The binder covers a patch of mitochondrial glutaredoxin-2 where helices meet loops, with an exposed proline, tyrosine and methionine bordered by several basic side chains. It is a nanobody (VHH), and each round compares a variant with the incumbent, the best design so far. All structures and binding outcomes here are computed, not measured.

Target sequence: MGNSIPTSSGVLSSEACTKFIMDVVSHNCIVIFSKTTCPYCKMAKNVFNDIGAAYKVIELDQHEDGKQLQDVLAAMTGERTVPRVFVNGNCIGGGSATKELHQKGRLVPLIEQCAPCCTGKAESAGRGLPESHKL

Starting nanobody: QVQLVESGGGLVQPGGSLRLSCAASGFDISKNNMYWVRQPPGKGLEWVSGIVGPEGTKIYADSVEGRFTIIRDNDKKMVYLQMTSLKTEDTAVYYCAKGIGEGAPNPFDYEGQGTQVTVSS

Co-folded model of the target and the binder:
Amino acid sequence: MGNSIPTSSGVLSSEACTKFIMDVVSHNCIVIFSKTTCPYCKMAKNVFNDIGAAYKVIELDQHEDGKQLQDVLAAMTGERTVPRVFVNGNCIGGGSATKELHQKGRLVPLIEQCAPCCTGKAESAGRGLPESHKL
Amino acid sequence: QVQLVESGGGLVQPGGSLRLSCAASGFDISKNNMYWVRQPPGKGLEWVSGIVGPEGTKIYADSVEGRFTIIRDNDKKMVYLQMTSLKTEDTAVYYCAKGIGEGAPNPFDYEGQGTQVTVSS
């Protein structure tokens, strides 16, 4: 067995999930809430890779609270499907919507409205901070 | 009725190559997203590759990118998966799938028996 001992439930509340989502989208120009098995999620990633824009990925199927996070995302955005793509704190839709915005020349200008985080690699390294926090 | 029939699997050594085929009928493959998914032994389904959108953009899972190529032949109503540099972790039953849209809880619809690929020395 390998499961850790939970304190009370081991599951974040709806409020804690909301705070997590709001925190991550406010500190990263581009955030993709994704599942590793999702082709539309790869479509969204490919769009940002082609632009050369850094993005943060939250893989919901690898997250302990992934189902609750997905429910909160549905309440926030109106869609439970993955990916949920955020640019500058605003949901721009799923993979198809992201690709369409790029094809129409509308995506790069949205990225450019972000503070200095929109030109680097995805967050896996300790890059320069968003304005308010290092987390 | 939508029908997808996979073939071309077999036993191959690591580093080898194999080409899977998917015969499609009952719909227009040129107007639909098409995917390959696989089920490794004792594990759930995982997406492998797709041809998506009206322009036919090819997409690949990270684990196969650079090694696999998806091919659609509209005249023959066939979808292929050209696999190279095969690894033991590529061992799985491979299924061809028709896309049912980004808005669906499961974006794939597959009905075939699949084709077994075994990569073993």
């Amino acid at each position: 067995m390998g499961n850790s001992i939970p304190t009370s439930s081991g599951v974040l509340s709806s409020e804690a999930c909301t705070k997590f989502i709001m925190d991550v989208v406010s500190h990263n120009c581009i955030v993709i809430f994704s599942k590793t098995t999702c082709p539309y999620c790869k479509m969204a990633k490919n769009v940002f890779n082609d632009i050369g824009a850094a993005y943060k990925v939250i893989e919901l199927d690898q997250h302990e609270d992934g189902k609750q996070l997905q429910d909160v995302l549905a309440a926030m955005t109106g869609e439970r499907t993955v990916p949920r793509v955020f640019v500058n704190g605003n949901c721009i839709g799923g993979g198809s919507a992201t690709k369409e915005l790029h094809q129409k020349g509308r995506l790069v200008p949205l990225i450019e409205q972000c503070a200095p985080c929109c030109t680097g690699k995805a967050e896996s390294a300790g890059r320069g901070l968003p304005e308010s926090h290092k987390l | 009725q939508v029908q997808l029939v996979e073939s071309g699997g077999g036993l191959v050594q690591p580093g080898g190559s194999l080409r899977l085929s998917c015969a499609a009928s009952g719909f227009d493959i040129s107007k639909n997203n098409m995917y390959w998914v696989r089920q490794p032994p004792g594990k759930g389904l995982e997406w492998v590759s797709g041809i998506v959108g009206p322009e036919g953009t090819k997409i690949y899972a990270d684990s196969v990118e650079g090694r696999f190529t998806i091919i659609r032949d509209n005249d023959k109503k066939m979808v292929y998966l050209q696999m190279t540099s095969l690894k033991t972790e590529d061992t799985a039953v491979y299924y061809c799938a028709k896309g049912i849209g980004e808005g669906a809880p499961n974006p794939f619809d597959y009905e075939g028996q699949g084709t077994q690929v075994t990569v073993s020395s």

Residues are numbered sequentially along each chain, not by an antibody scheme. Every mutation is in the binder.

## Round 1: I59N+E102R

Binder Ile59 rests on target Pro39. Binder Glu102 lies against target Tyr40 and Gly94 and hydrogen-bonds to Gly95 and Ser96. Which way does I59N+E102R shift affinity?

Prediction: Sharply downward, so the starting design stays. No reliable bound arrangement emerges. Reversing the charge at 102 and losing a hydrophobic side chain at 59 could both contribute.

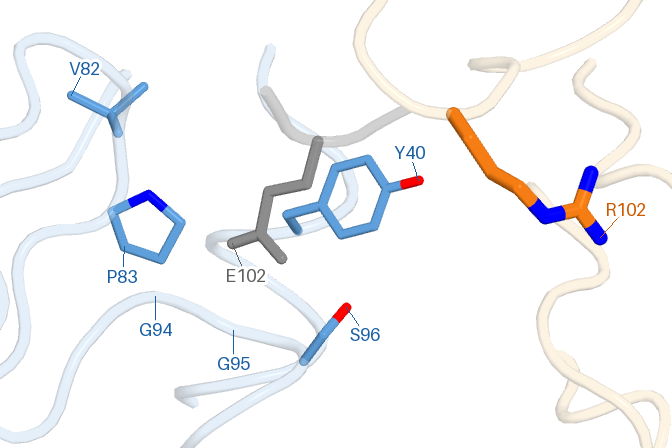
E102R is overlaid on the earlier pose, with the old side chain gray, the new one orange, and target Tyr40, Gly94, Gly95 and Ser96 blue. Dashes in these pictures mark polar contacts in a single prediction; the text counts only contacts that most of the models share.

## Round 2: N33D

Binder Asn33 hydrogen-bonds to target Tyr40. Is N33D good or bad for binding?

Prediction: Very good, and this variant becomes the incumbent. Asp33 keeps the bond, and its carboxylate may be a stronger acceptor for the tyrosine hydroxyl. Binder Val52 and Ile59 gain packing on target Tyr40 and Met43, respectively. Binder Glu55 and Thr57 lose their polar links to target Lys99, and binder Pro107 leaves Tyr40.

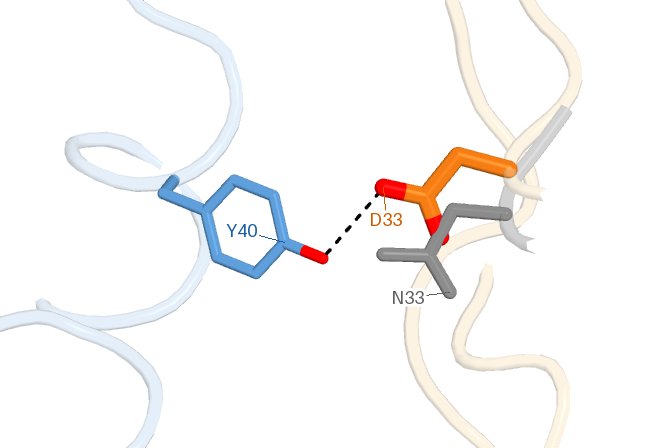
N33D is shown beside target Tyr40.

## Round 3: G103S

Binder Gly103 only grazes target Thr81. Would G103S hurt how the nanobody sticks?

Prediction: No, it likely has no real effect, and glycine stays. Serine also just brushes Thr81, apparently adding little, although binder Pro107 regains contact with target Tyr40.

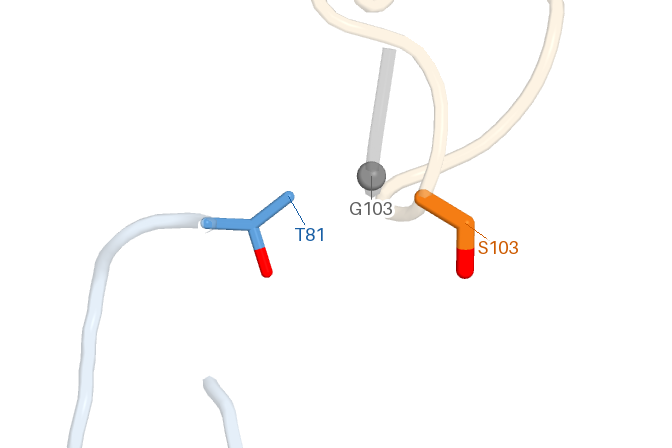
G103S is shown beside target Thr81.

## Round 4: E102H

Binder Glu102 touches target Tyr40 and hydrogen-bonds to the backbone of Gly95 and Ser96, as well as the Ser96 side chain. In which direction does E102H move affinity?

Prediction: Steeply downward, so glutamate stays. The variant cannot be placed on the target with confidence. Target Gly95 and Ser96 begin a helix, where exposed backbone NH groups suit a carboxylate, and histidine is probably a poor substitute.

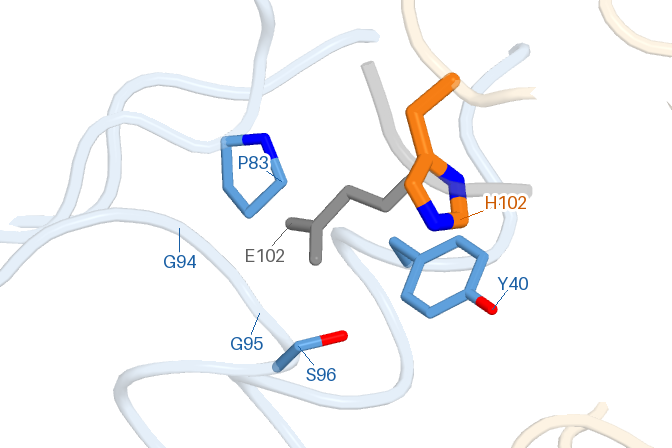
E102H is overlaid on the earlier pose near target Tyr40, Gly95 and Ser96.

## Round 5: D33Y

Binder Asp33 holds a hydrogen bond to target Tyr40. Good or bad for binding: D33Y?

Prediction: Very bad, and aspartate remains. No dependable complex is found. Since asparagine and aspartate both bond to Tyr40, a large ring plausibly crowds a spot suited to a short polar group.

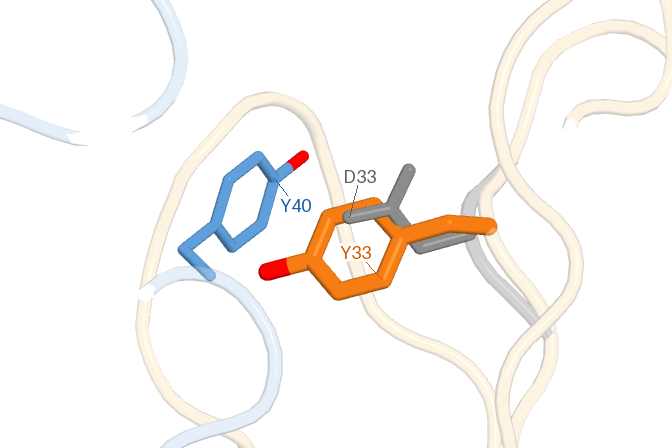
D33Y is overlaid on the earlier pose beside target Tyr40.

## Round 6: E55D+P105D

Binder Glu55 hydrogen-bonds to target Gln103, while binder Pro105 has no lasting contact with the target. Would E55D+P105D weaken binding?

Prediction: No, it should help, and both mutations carry forward. Asp55 keeps the bond to Gln103, and Asp105 has no consistent partner in this model. These contacts neither explain the gain nor show which mutation supplies it.

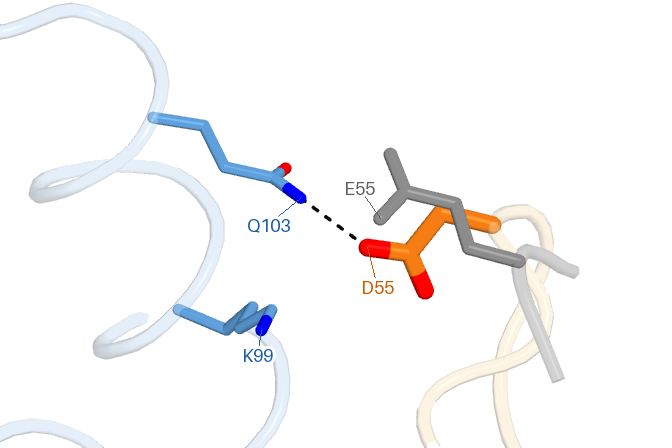
E55D is shown with target Lys99 and Gln103.

## Round 7: T57F+P107A

Binder Thr57 sits against target Met43 and Lys99, and binder Pro107 against target Pro39. Where does T57F+P107A send affinity?

Prediction: Far downward, so neither mutation is kept. Phe57 retains the same partners and binder Asp55 gains a salt bridge to Lys99, but Ala107 scarcely reaches Pro39. Lost proline packing or an awkward fit for phenylalanine could be responsible.

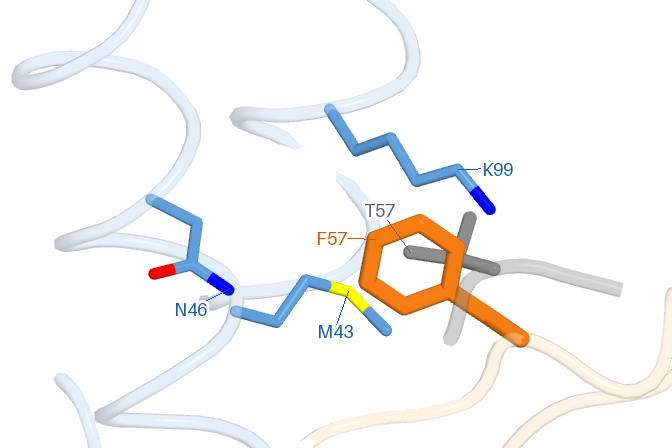
T57F is shown with target Met43, Asn46 and Lys99.

## Round 8: G103S

The incumbent now carries Asp55 and Asp105, and its Gly103 still only skims target Thr81. Is G103S good or bad for binding in this setting?

Prediction: Good, and Ser103 joins the incumbent. Its backbone hydrogen-bonds to that of target Val82. Binder Ala104 gains backbone hydrogen bonds to target Lys35 and Gln70 and rests against Arg80, while binder Val52 loses contact with target Met43. Serine, less flexible than glycine, may settle the loop against the target. The contrast with round 3 suggests that this depends on one or both mutations from round 6.

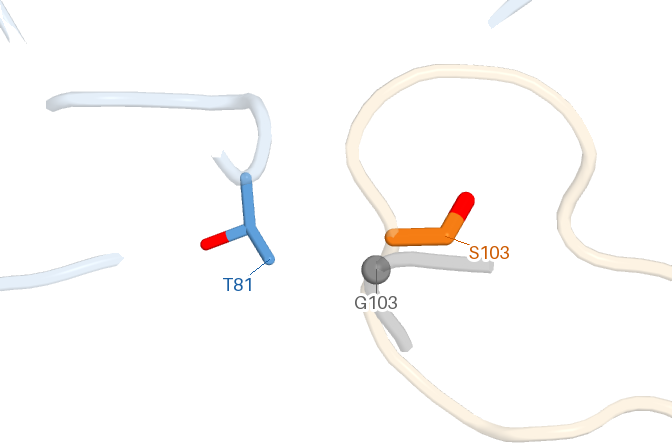
G103S is shown next to target Thr81.

## Round 9: G101L

Binder Gly101 makes only glancing contact with target Tyr40. Would G101L hurt the nanobody's hold?

Prediction: Yes, it is expected to hurt badly, so glycine stays. Leucine adds no real packing on Tyr40. Binder Ser103 loses its bond to target Val82, and binder Ala104 parts from target Gln70 and Arg80. The loop may need glycine's small size or backbone freedom here.

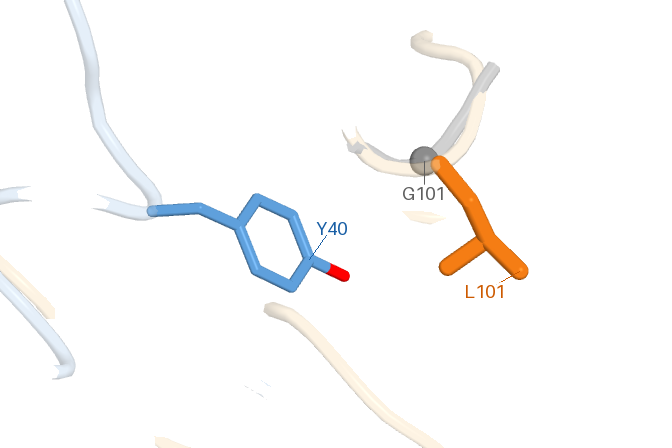
G101L is shown beside target Tyr40.

## Round 10: A104T

Binder Ala104 bonds through its backbone to target Lys35 and Gln70 and leans on Arg80. Which way does A104T shift affinity?

Prediction: Neither way; affinity is likely about the same, and alanine stays. Threonine keeps those contacts and adds packing against target Thr81. The backbone bonds probably matter more than the side chain.

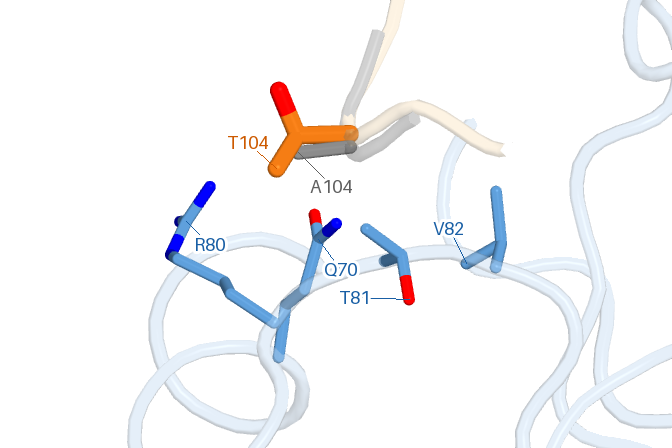
A104T is shown with target Gln70, Arg80, Thr81 and Val82.

## Round 11: E102I+D105Y

Binder Glu102 nestles against target Tyr40, Gly94 and Gly95 and bonds to Gly95 and Ser96. Binder Asp105 now forms a salt bridge with target Lys35. Good or bad for binding: E102I+D105Y?

Prediction: Very bad, and the incumbent stands. Ile102 keeps only the Tyr40 contact, and Tyr105 finds no stable partner. The backbone bonds from binder Ser103 and Ala104 disappear, though binder Phe108 gains contact with target Pro39. Removing both carboxylates probably unmoors the loop, but their shares cannot be separated here.

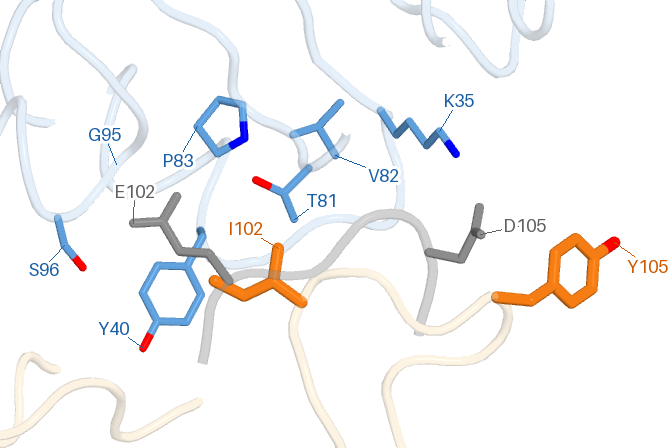
E102I+D105Y is shown with target Lys35, Tyr40, Gly95 and Ser96.

## Round 12: G56S+A104D

Binder Gly56 has no regular target partner, while binder Ala104 meets target Lys35, Gln70 and Arg80. Would G56S+A104D harm binding?

Prediction: No, it likely makes little difference, and the pair is not kept. Ser56 likewise lacks a partner. Asp104 preserves the existing contacts, adding a salt bridge to Arg80 and a hydrogen bond to the backbone of target Thr81. The cost of stripping water from the charge may offset these additions.

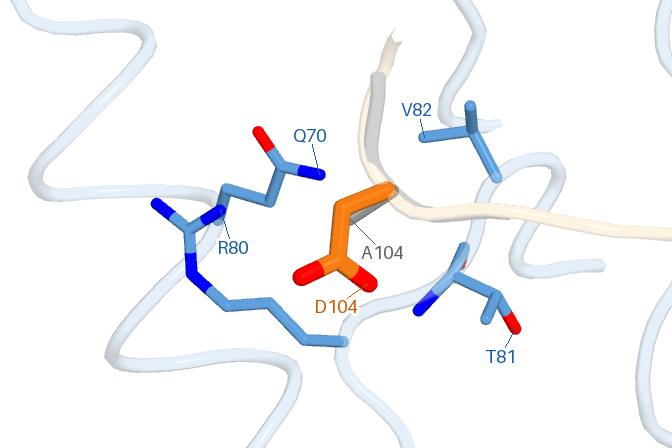
A104D is shown with target Gln70, Arg80, Thr81 and Val82.

## Round 13: E102Y

Binder Glu102 lies beside target Tyr40 and caps the helix at Gly95 and Ser96. In which direction does E102Y take affinity?

Prediction: Strongly downward, so glutamate remains. Tyr102 makes no sustained contact, and binder Ser103 and Ala104 lose their backbone bonds to the target. As with histidine, a ring seems unable to replace the carboxylate, which may also anchor the neighbouring loop residues.

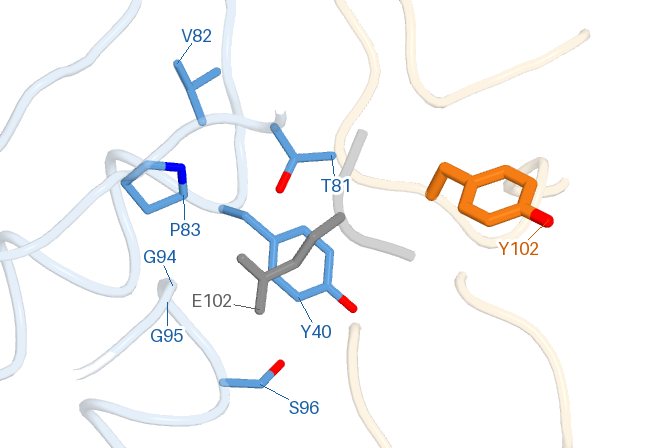
E102Y is shown with target Tyr40, Val82, Gly95 and Ser96.

## Round 14: S103D

Binder Ser103 pairs backbone to backbone with target Val82. Is S103D good or bad for binding?

Prediction: Bad, and serine stays. Asp103 loses that bond and merely brushes target Thr81. Binder Glu102 slips off target Gly94, and binder Ala104 loses its bonds to target Lys35 and Gln70. A larger, charged side chain may keep the loop from lying close.

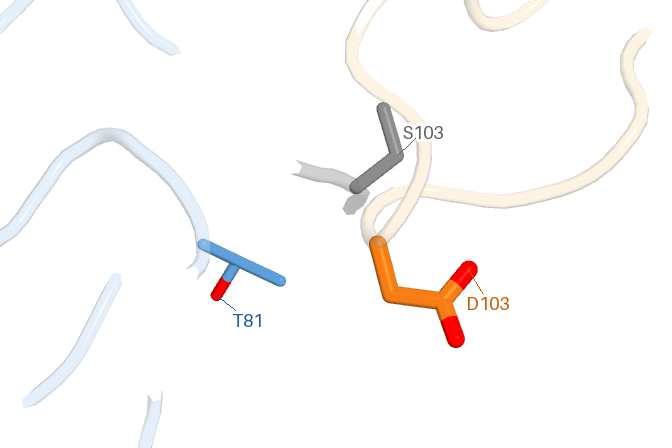
S103D is shown beside target Thr81.

## Round 15: D105Q

Binder Asp105 forms a salt bridge with target Lys35. Would D105Q loosen the nanobody's grip?

Prediction: Yes, it is expected to, so aspartate stays. Neutral Gln105 has no persistent contact, which suggests that the charge pairing matters. Binder Asp33 loses its packing on target Tyr40, and binder Gly53 its backbone bond to that residue. Binder Val52 replaces Thr57 against target Met43.

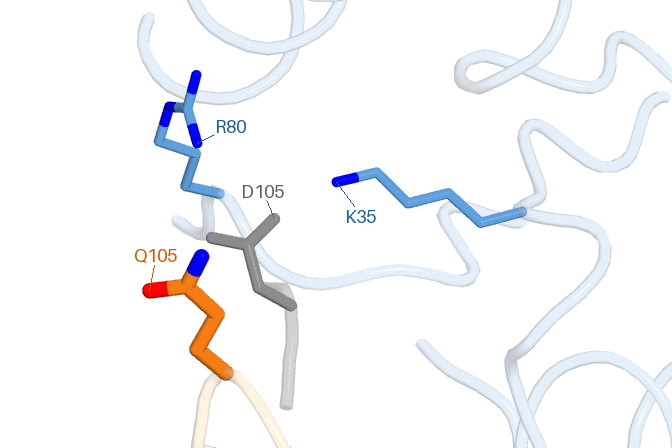
D105Q is shown with target Lys35 and Arg80.

## Which design ranks highest?

The round 8 design, carrying N33D+E55D+G103S+P105D, is predicted to bind far better than the start, with a confidently modelled interface.

Final nanobody: QVQLVESGGGLVQPGGSLRLSCAASGFDISKNDMYWVRQPPGKGLEWVSGIVGPDGTKIYADSVEGRFTIIRDNDKKMVYLQMTSLKTEDTAVYYCAKGIGESADNPFDYEGQGTQVTVSS

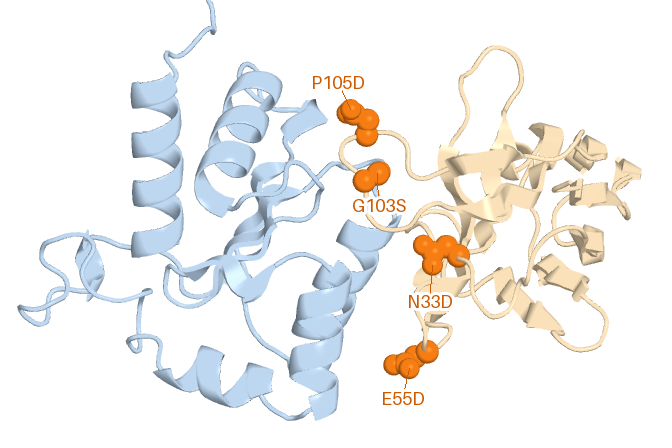
The final complex shows the target in pale blue, the binder in pale orange, and side chains that differ from the start as orange spheres.

## What does this target want from a binder?

The predictions favor carboxylates at particular binder positions: Glu102 at the helix beginning with target Gly95 and Ser96, Asp33 beside target Tyr40, and Asp105 opposite target Lys35. They also favor small residues at binder 101 (glycine) and 103 (serine, once Asp55 and Asp105 are present), which seem to let the loop's backbone bond to target Val82, Lys35 and Gln70. Binder position 104 accepts alanine, threonine or, alongside G56S, aspartate.

In the final model, binder Tyr35, Trp47, Ile59 and Pro107 surround target Pro39, and binder Thr57 and Ile59 cover target Met43. Binder Asp62 and Glu65 pair with target Lys42, and binder Asp55 bonds to target Gln103. None of these positions is tested alone.

The predictions argue against rings at binder 33 or 102, bulk at 101, aspartate at 103 and loss of the charge at 105.